# Antibody Fv design against ribonuclease VapC

Target, ribonuclease VapC from candidate division MSBL1: MVLVDTTFIIDVMKRVPEAIDKAEELERSSEETRIPTPVIFELCEGIERSDHPIEKWEKVMRVLASFLEAPLNSKHAREAGRKSGRLIREGKALDPINVLIGGMATAEGEFLVTRDGDFERIPGVKVEGY

Starting Fv, numbered sequentially along each chain: VH: QVQLQQSGADLVRPGASVKLSCTASGFEVINFPIHWVKQRPEQGLEWIGRIRIKSGSIKYAPKFQDKATLTADTSSNTAYLQLSSLTSEDTAVYYCGRGAYIDSWGQGTTLTVSS VL: DIVMTQSQKLMSTSVGDRVSITCKASQIIDEVVAWYQQKPGQSPKPLIYLASERQTGVPDRFTGSGSGTDFTLTINNVQSDDLADYFCLQYYSYPYTFGAGTKLELK

Co-folded model of the target and the binder:
Amino acid sequence: MVLVDTTFIIDVMKRVPEAIDKAEELERSSEETRIPTPVIFELCEGIERSDHPIEKWEKVMRVLASFLEAPLNSKHAREAGRKSGRLIREGKALDPINVLIGGMATAEGEFLVTRDGDFERIPGVKVEGY
Amino acid sequence: QVQLQQSGADLVRPGASVKLSCTASGFEVINFPIHWVKQRPEQGLEWIGRIRIKSGSIKYAPKFQDKATLTADTSSNTAYLQLSSLTSEDTAVYYCGRGAYIDSWGQGTTLTVSS
Amino acid sequence: DIVMTQSQKLMSTSVGDRVSITCKASQIIDEVVAWYQQKPGQSPKPLIYLASERQTGVPDRFTGSGSGTDFTLTINNVQSDDLADYFCLQYYSYPYTFGAGTKLELK
């Protein structure tokens, strides 16, 4: 299983060539690609804040239909909470949603496909870029 | 911390070939696209190409198709730019970088082709 | 190839001013543009991607705008540390192409 984050989904929707190439690579792979439910939260929030929410909803729903979901659970939340607490104590606080996604990736031992460099600062997260 | 460390300055003769290196730390080159960019004062920044090691996909700008060869060695976490049939036009600073919009850059390698 | 034109080669400004650097694409490239800062003797540093998104660690006085063919990097409250060359990049299609750059200097 491979997890994807909000930045990858946005780049696919905007047809960034490297994101499209990565998406095609993932489709040819035998591994399932899943969207963490905190990513769905970020996408929905971003759409409702945007200037063209109806158009963006249609486009996002098409992209989301291409992926299975990975639900956030208590195991993920505990792992993310421990990581967030350590980062805050070290003066390296990150966006809580990113730490939830990173906690999911580490708890399941899965790669996270992203362009967001913050994930490389979360201990134990394995990042695959595009 | 993400870092790209490039090989030191090089002085070569026309007609020779050279292989410039870009060693990553803080990430593995197999997991990111690696780009190469040429910089000259009069010509600005020119994209040479990029290599995606995991898929084997390599893209070149047309003007560099017969000049540049992109390779990598995952065991040393190093990407390479080989330049052939060197001329004075190849005198430049060469950068490596990673990611779709090149979000991290190496420090650059100065190549001088002296007649 | 997509040509990225930065019509202003040199801009002079004062600390505290607002500066706008423009970049025009030779065809529609949506928002698939990045902006870089380069100081003398240094490699380019990313500022903006997707026309308007700030790279992590970039001060909020740097803003990007535009879509289609016309793009702008705006620096509010210019600081002396902002003396640099500024380049746009289109990563919409291969080959990637850069603007020629705009040098920002203080009066």
């Amino acid at each position: 299983m491979v997890l994807v984050d909000t930045t990858f989904i946005i780049d696919v929707m905007k047809r960034v060539p490297e994101a499209i190439d990565k998406a095609e690579e993932l489709e040819r792979s035998s591994e399932e690609t899943r969207i963490p439910t905190p990513v769905i939260f970020e996408l929905c929030e971003g759409i409702e804040r945007s200037d063209h929410p109806i158009e963006k909803w249609e486009k996002v729903m098409r992209v989301l239909a291409s992926f299975l979901e990975a639900p956030l659970n208590s195991k993920h939340a505990r792992e993310a909470g421990r990581k967030s607490g350590r980062l805050i104590r070290e003066g390296k606080a990150l966006d809580p949603i990113n730490v939830l996604i990173g906690g999911m990736a580490t708890a399941e031992g899965e790669f996270l496909v992203t362009r967001d460099g913050d994930f490389e600062r979360i201990p134990g997260v394995k990042v695959e870029g595009y | 911390q993400v870092q790209l460390q490039q090989s030191g300055a090089d002085l070569v003769r026309p007609g020779a070939s050279v292989k410039l290196s870009c060693t990553a730390s803080g990430f593995e080159v197999i997991n990111f696209p690696i780009h190469w960019v040429k910089q000259r004062p009069e010509q600005g920044l020119e994209w040479i190409g990029r290599i995606r090691i995991k898929s084997g996909s390599i893209k070149y700008a047309p003007k560099f198709q017969d000049k540049a060869t992109l390779t990598a060695d995952t065991s040393s976490n190093t990407a390479y730019l080989q330049l052939s049939s060197l001329t004075s036009e190849d005198t430049a600073v060469y950068y490596c970088g990673r990611g779709a919009y090149i979000d991290s850059w190496g420090q650059g390698t100065t190549l001088t082709v002296s007649s | 190839d997509i040509v990225m034109t930065q019509s202003q080669k040199l801009m002079s400004t004062s600390v505290g001013d607002r500066v706008s650097i423009t970049c025009k694409a030779s065809q529609i490239i949506d928002e698939v543009v990045a902006w870089y800062q380069q100081k003398p003797g240094q490699s380019p540093k990313p500022l903006i991607y997707l026309a308007s998104e700030r790279q992590t660690g970039v001060p909020d006085r740097f803003t990007g705008s535009g879509s289609g063919t016309d793009f702008t990097l705006t620096i509010n409250n210019v600081q002396s540390d902002d003396l640099a060359d500024y380049f746009c990049l289109q990563y919409y299609s291969y080959p990637y192409t850069f603007g020629a750059g705009t040098k920002l200097e203080l009066k």

All structures and outcomes here are computed predictions, untested by experiment.

## 1. VH G26Q + VL V32S

This candidate scores below the starting design, which remains the baseline. In CDR-H1, glutamine only grazes target E120, as glycine does. In CDR-L1, valine lightly touches target K14 and V16, while serine reaches only K14. Losing a little nonpolar surface may matter, but such faint contacts explain little.

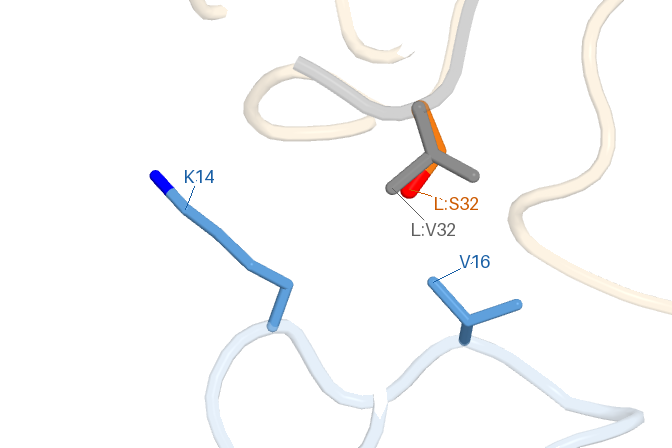
VL V32S near target K14 and V16, with the old side chain gray, the new one orange and target residues blue. Here and below, any dashes link polar atoms that lie close in one sampled model; the text goes by what most predictions agree on, which may be fewer bonds.

## 2. VH R98K + VL Y96D

The pair ranks far worse and is dropped. In the baseline, R98 in CDR-H3 forms a salt bridge with target E120, and Y96 in CDR-L3 brushes target E18. The candidate cannot be placed reliably, so its contacts are unknown. Lysine may lack arginine's reach and hydrogen-bonding geometry, or aspartate may repel E18.

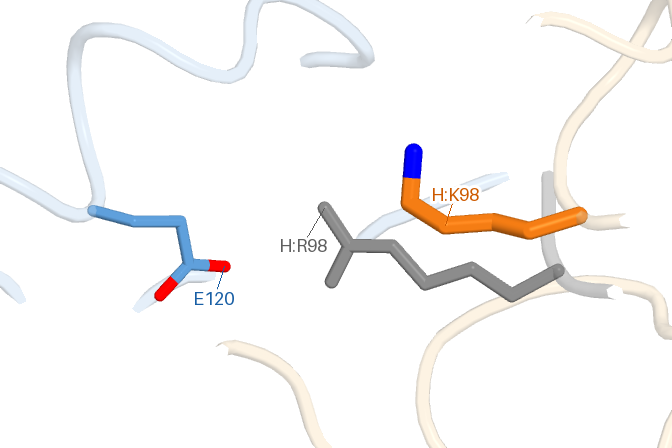
VH R98K beside target E120.

## 3. VH N31Y + VH I102P

These swaps are predicted to boost binding and become the baseline. Y31 in CDR-H1 keeps asparagine's backbone hydrogen bond to target G129 and lays its ring against target loop residues F111 and E128. Neither residue at VH 102, in CDR-H3, holds a lasting contact, though proline could stiffen the loop. VH R52 also settles against target Y130. Either swap could be responsible.

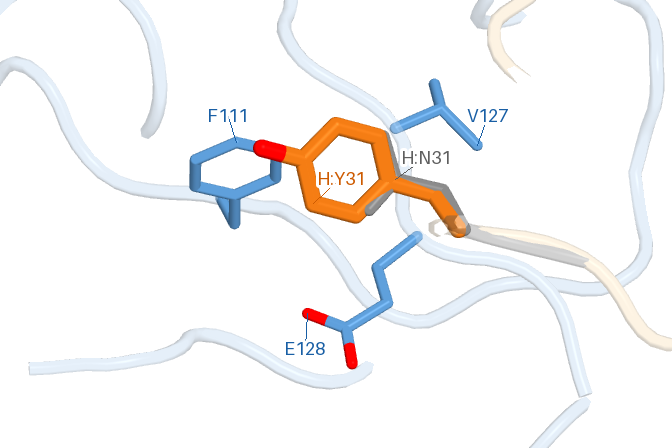
VH N31Y with target F111, V127 and E128.

## 4. VH Y31N + VH K54R

The candidate ranks level with the baseline and is not kept. N31 gives up the ring contacts but retains the backbone bond. In CDR-H2, R54 preserves lysine's salt bridge to target E128 while approaching the positive target K22, and VH R52 gains a bridge to target E25. Gains may offset losses, or the tyrosine may contribute little.

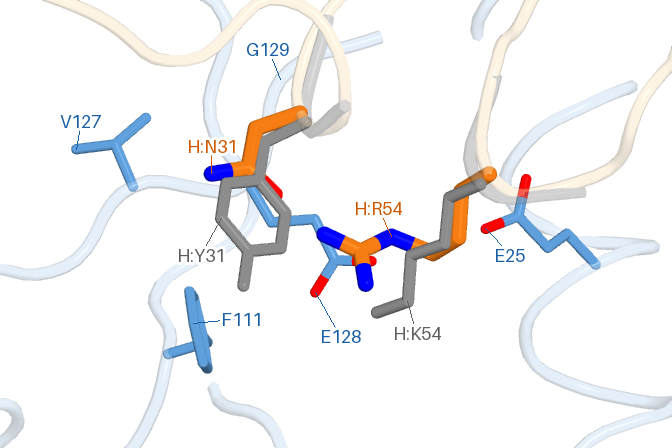
VH Y31N + VH K54R with target E25, F111, E128 and G129.

## 5. VH R50N + VH R52H + VL Y94F + VL Y96W

Together these are predicted to diminish binding, so the baseline stands. In CDR-H2, N50 replaces salt bridges to target E18 and D21 with a hydrogen bond to E18. H52 loses arginine's bridge to E18 and its bonds to the target backbone at E18 and Y130. In CDR-L3, F94 still rests on target P17 but lacks the hydroxyl that bonds to E18 and D21, while W96 only skims E18. This acidic helix face probably misses its polar partners, despite new salt bridges from VH K54 and VH K59.

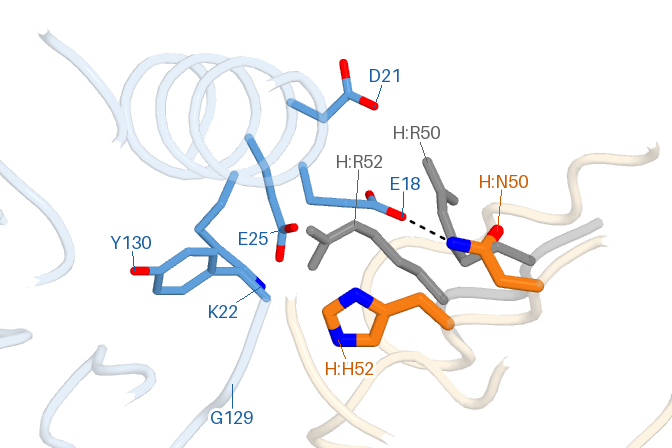
VH R52H + VH R50N with target E18, D21, K22 and Y130.

## 6. VH R52Q + VL Y91V

This pair scores below the baseline and is set aside. Neutral Q52 lies loosely along the target helix, without arginine's salt bridge or backbone bonds. In CDR-L3, the smaller V91 merely brushes target V16, which tyrosine covers. VL Y49 also loses its hydrogen bond to target R115. Weaker polar pairing and thinner packing are both plausible causes.

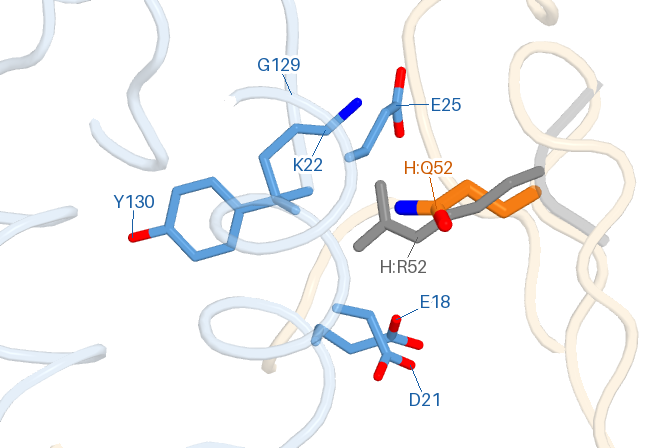
VH R52Q with target E18, D21, K22, E25 and Y130.

## 7. VH G99E + VL Y92G

The candidate ranks better and takes over as the baseline. Where glycine in CDR-H3 hardly meets target Y130, E99 hydrogen-bonds to that residue's backbone and leans against target R115, a suitable neighbor for an acid. VL 92, in CDR-L3, stays marginal to target P17. VH R52 and VH S55 also gain polar contacts with target E25. The contacts point toward E99, although its effect is not isolated.

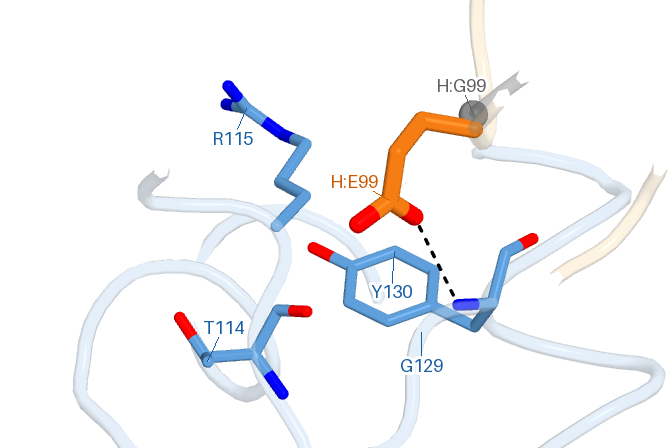
VH G99E with target T114, R115, G129 and Y130.

## 8. VL D30Q + VL L50G

Predicted binding is essentially unchanged, and neither swap is retained. Q30 in CDR-L1 stays peripheral. In CDR-L2, glycine removes leucine's packing against target K14, and VL E31 loses its salt bridge to that lysine. New contacts from VL V32 to K14 and from VH Y101 to target D11 may compensate.

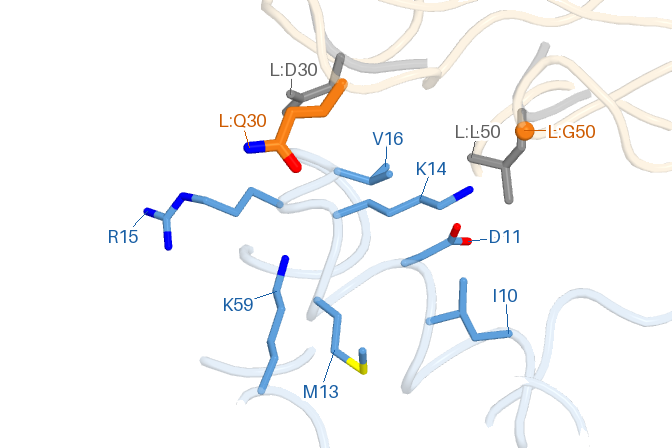
VL L50G + VL D30Q with target D11, M13, K14 and K59.

## 9. VH S55G + VL D30H + VL L50S + VL Y96W

These swaps score on a par with the baseline, which stays. G55 in CDR-H2 forfeits serine's hydrogen bond to target E25, and S50 loosens the contact with target K14. H30 and W96 remain as marginal as the residues they replace. VH R52 picks up a salt bridge to target D21 as VL Y94 loses its bond there. The contacts with E25 and K14 appear negotiable.

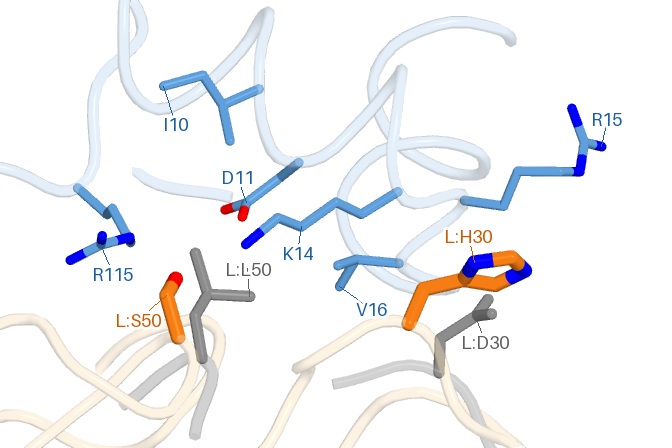
VL L50S + VL D30H with target K14, V16 and R115.

## 10. VH F27L + VH A100L

This candidate ranks worse and is discarded. In CDR-H1, leucine loses phenylalanine's faint touch on target E120. In CDR-H3, A100 sits against target E18 and Y130, whereas the larger L100 finds no consistent partner. That loss could matter, but so could a change in CDR-H1 shape, since an aromatic at VH 27 often supports the loop.

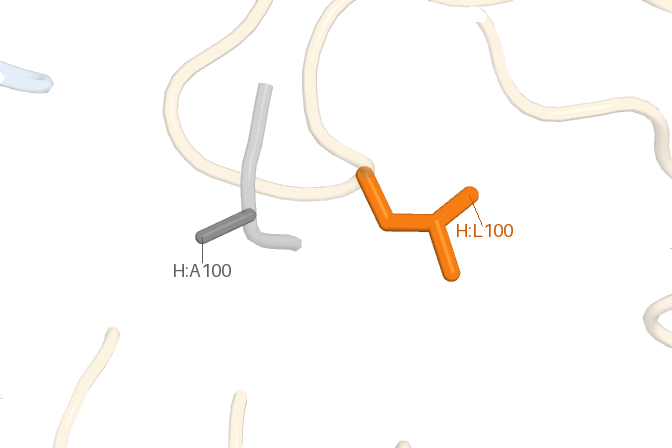
VH A100L, with the old binder laid onto the new pose and no target residue near enough to draw.

## 11. VH R52M + VH R98H

The swaps are predicted to diminish binding sharply and are not carried forward. No dependable complex emerges. Methionine cannot reproduce R52's salt bridges to target E18 and E25, and histidine is short and mostly neutral for pairing with target E120. Both candidates that replace VH R98 lose a reliable pose, suggesting an anchor, though each carries another swap.

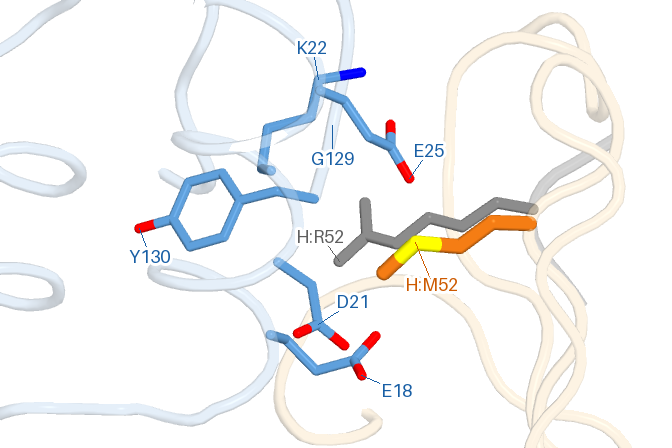
VH R52M, laid onto the earlier design's pose, with target E18, K22, E25 and Y130.

## 12. VH R52S + VL Y96H

The pair scores about the same as the baseline, which is kept. S52 drops out of the interface, and VH R50 loses its bridge to target E18. However, H96 nestles against target P17 and E18 and hydrogen-bonds to E18, which tyrosine only skims. VH E99 also gains a salt bridge with target R115. R52 therefore seems replaceable, perhaps when E18 finds another donor.

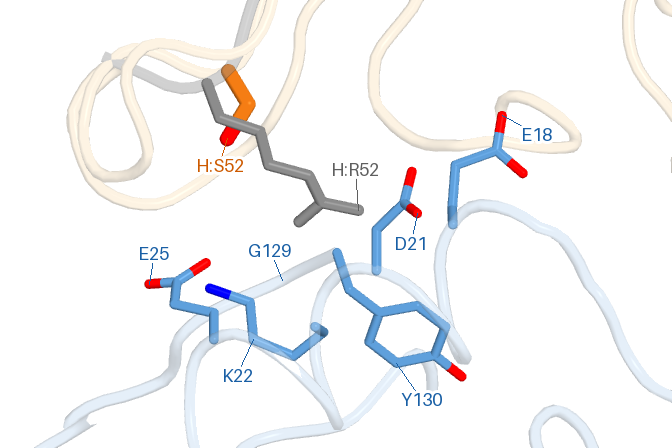
VH R52S with target E18, D21, K22, E25 and Y130.

## 13. VH S57D + VH A100L + VL V32L + VL G92Y

This combination scores above the baseline and replaces it. L32 rests on target V16, as valine does, with more nonpolar surface to offer. The restored Y92 only grazes target P17, but nearby VL Y96 now presses against P17 and hydrogen-bonds to target E18. VL E31 also fits more closely against target K14.

The VH changes look less helpful: D57 in CDR-H2 sits near the like-charged target D21, L100 again loses alanine's contacts, and E99 releases target R115 and Y130. A tighter VL fit may outweigh these costs. L100 also appears in candidate 10, so it evidently does not decide the outcome alone.

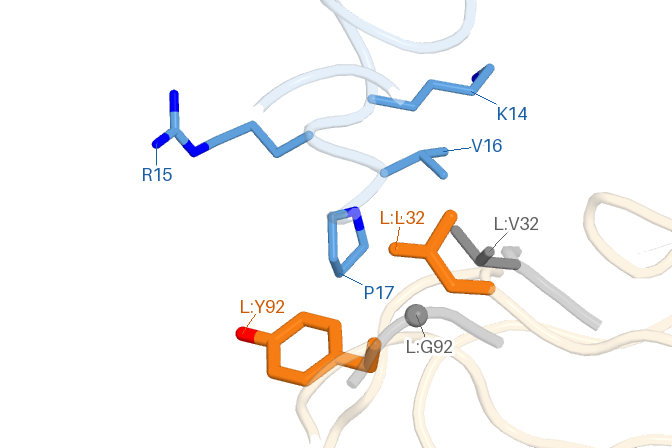
VL V32L + VL G92Y with target K14, R15, V16 and P17.

## 14. VH L100Y + VL Y49F + VL L50A + VL Y91F

The candidate ranks worse, leaving the baseline in place. Unlike leucine, Y100 reaches the target, hydrogen-bonding to D11 and touching V16, E18, R115 and Y130. Framework F49 moves closer to target R115, and F91 keeps tyrosine's contact with V16. Meanwhile, A50 withdraws from target K14 and VL Y96 loses its packing against target P17. Small residues at VL 50 are tolerated in candidates 8 and 9, and the contacts do not readily explain this decline.

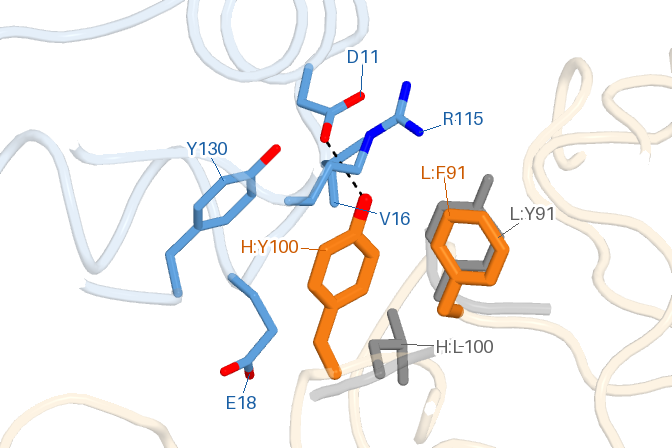
VH L100Y + VL Y91F with target D11, V16, E18, R115 and Y130.

## The resulting design

Candidate 13 is the best overall and ranks far better than the start, with a confidently predicted interface. It carries VH N31Y + S57D + G99E + A100L + I102P and VL V32L.

Its sequence: VH: QVQLQQSGADLVRPGASVKLSCTASGFEVIYFPIHWVKQRPEQGLEWIGRIRIKSGDIKYAPKFQDKATLTADTSSNTAYLQLSSLTSEDTAVYYCGRELYPDSWGQGTTLTVSS VL: DIVMTQSQKLMSTSVGDRVSITCKASQIIDELVAWYQQKPGQSPKPLIYLASERQTGVPDRFTGSGSGTDFTLTINNVQSDDLADYFCLQYYSYPYTFGAGTKLELK

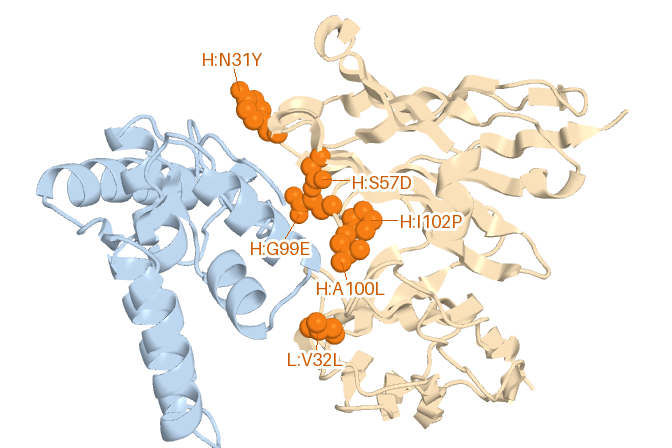
The final complex, with the target pale blue, the binder pale orange and side chains that differ from the start as orange spheres.

## What the predictions favor for this target

Because every candidate combines swaps, single-position preferences remain inferences.

The target's acids favor positive charges and hydrogen-bond donors. Keep arginine at VH 98 for target E120 and a basic residue at VH 54 for target E128. Target E18 and D21 are served by VH R50, VH R52 and the tyrosines at VL 94 and 96. Serine at VH 52 is tolerated alongside VL H96.

The target's C-terminal loop, V127 to Y130, suits the rings of VH F32 and P33 and a backbone bond from VH 31, where tyrosine adds packing of uncertain value. Target V16 and P17 favor nonpolar cover from VL L32, Y91 and Y94. VH Y101 lies against target R115 and VL E31 pairs with target K14, while VL 30, 50 and 92 appear permissive.

The predictions argue against replacing VH R98, stripping several donors from around target E18, or adding an acid at VL 96. They also counsel caution over shrinking the side chains facing target V16, and over treating extra contacts at VH 100 as evidence of a better design.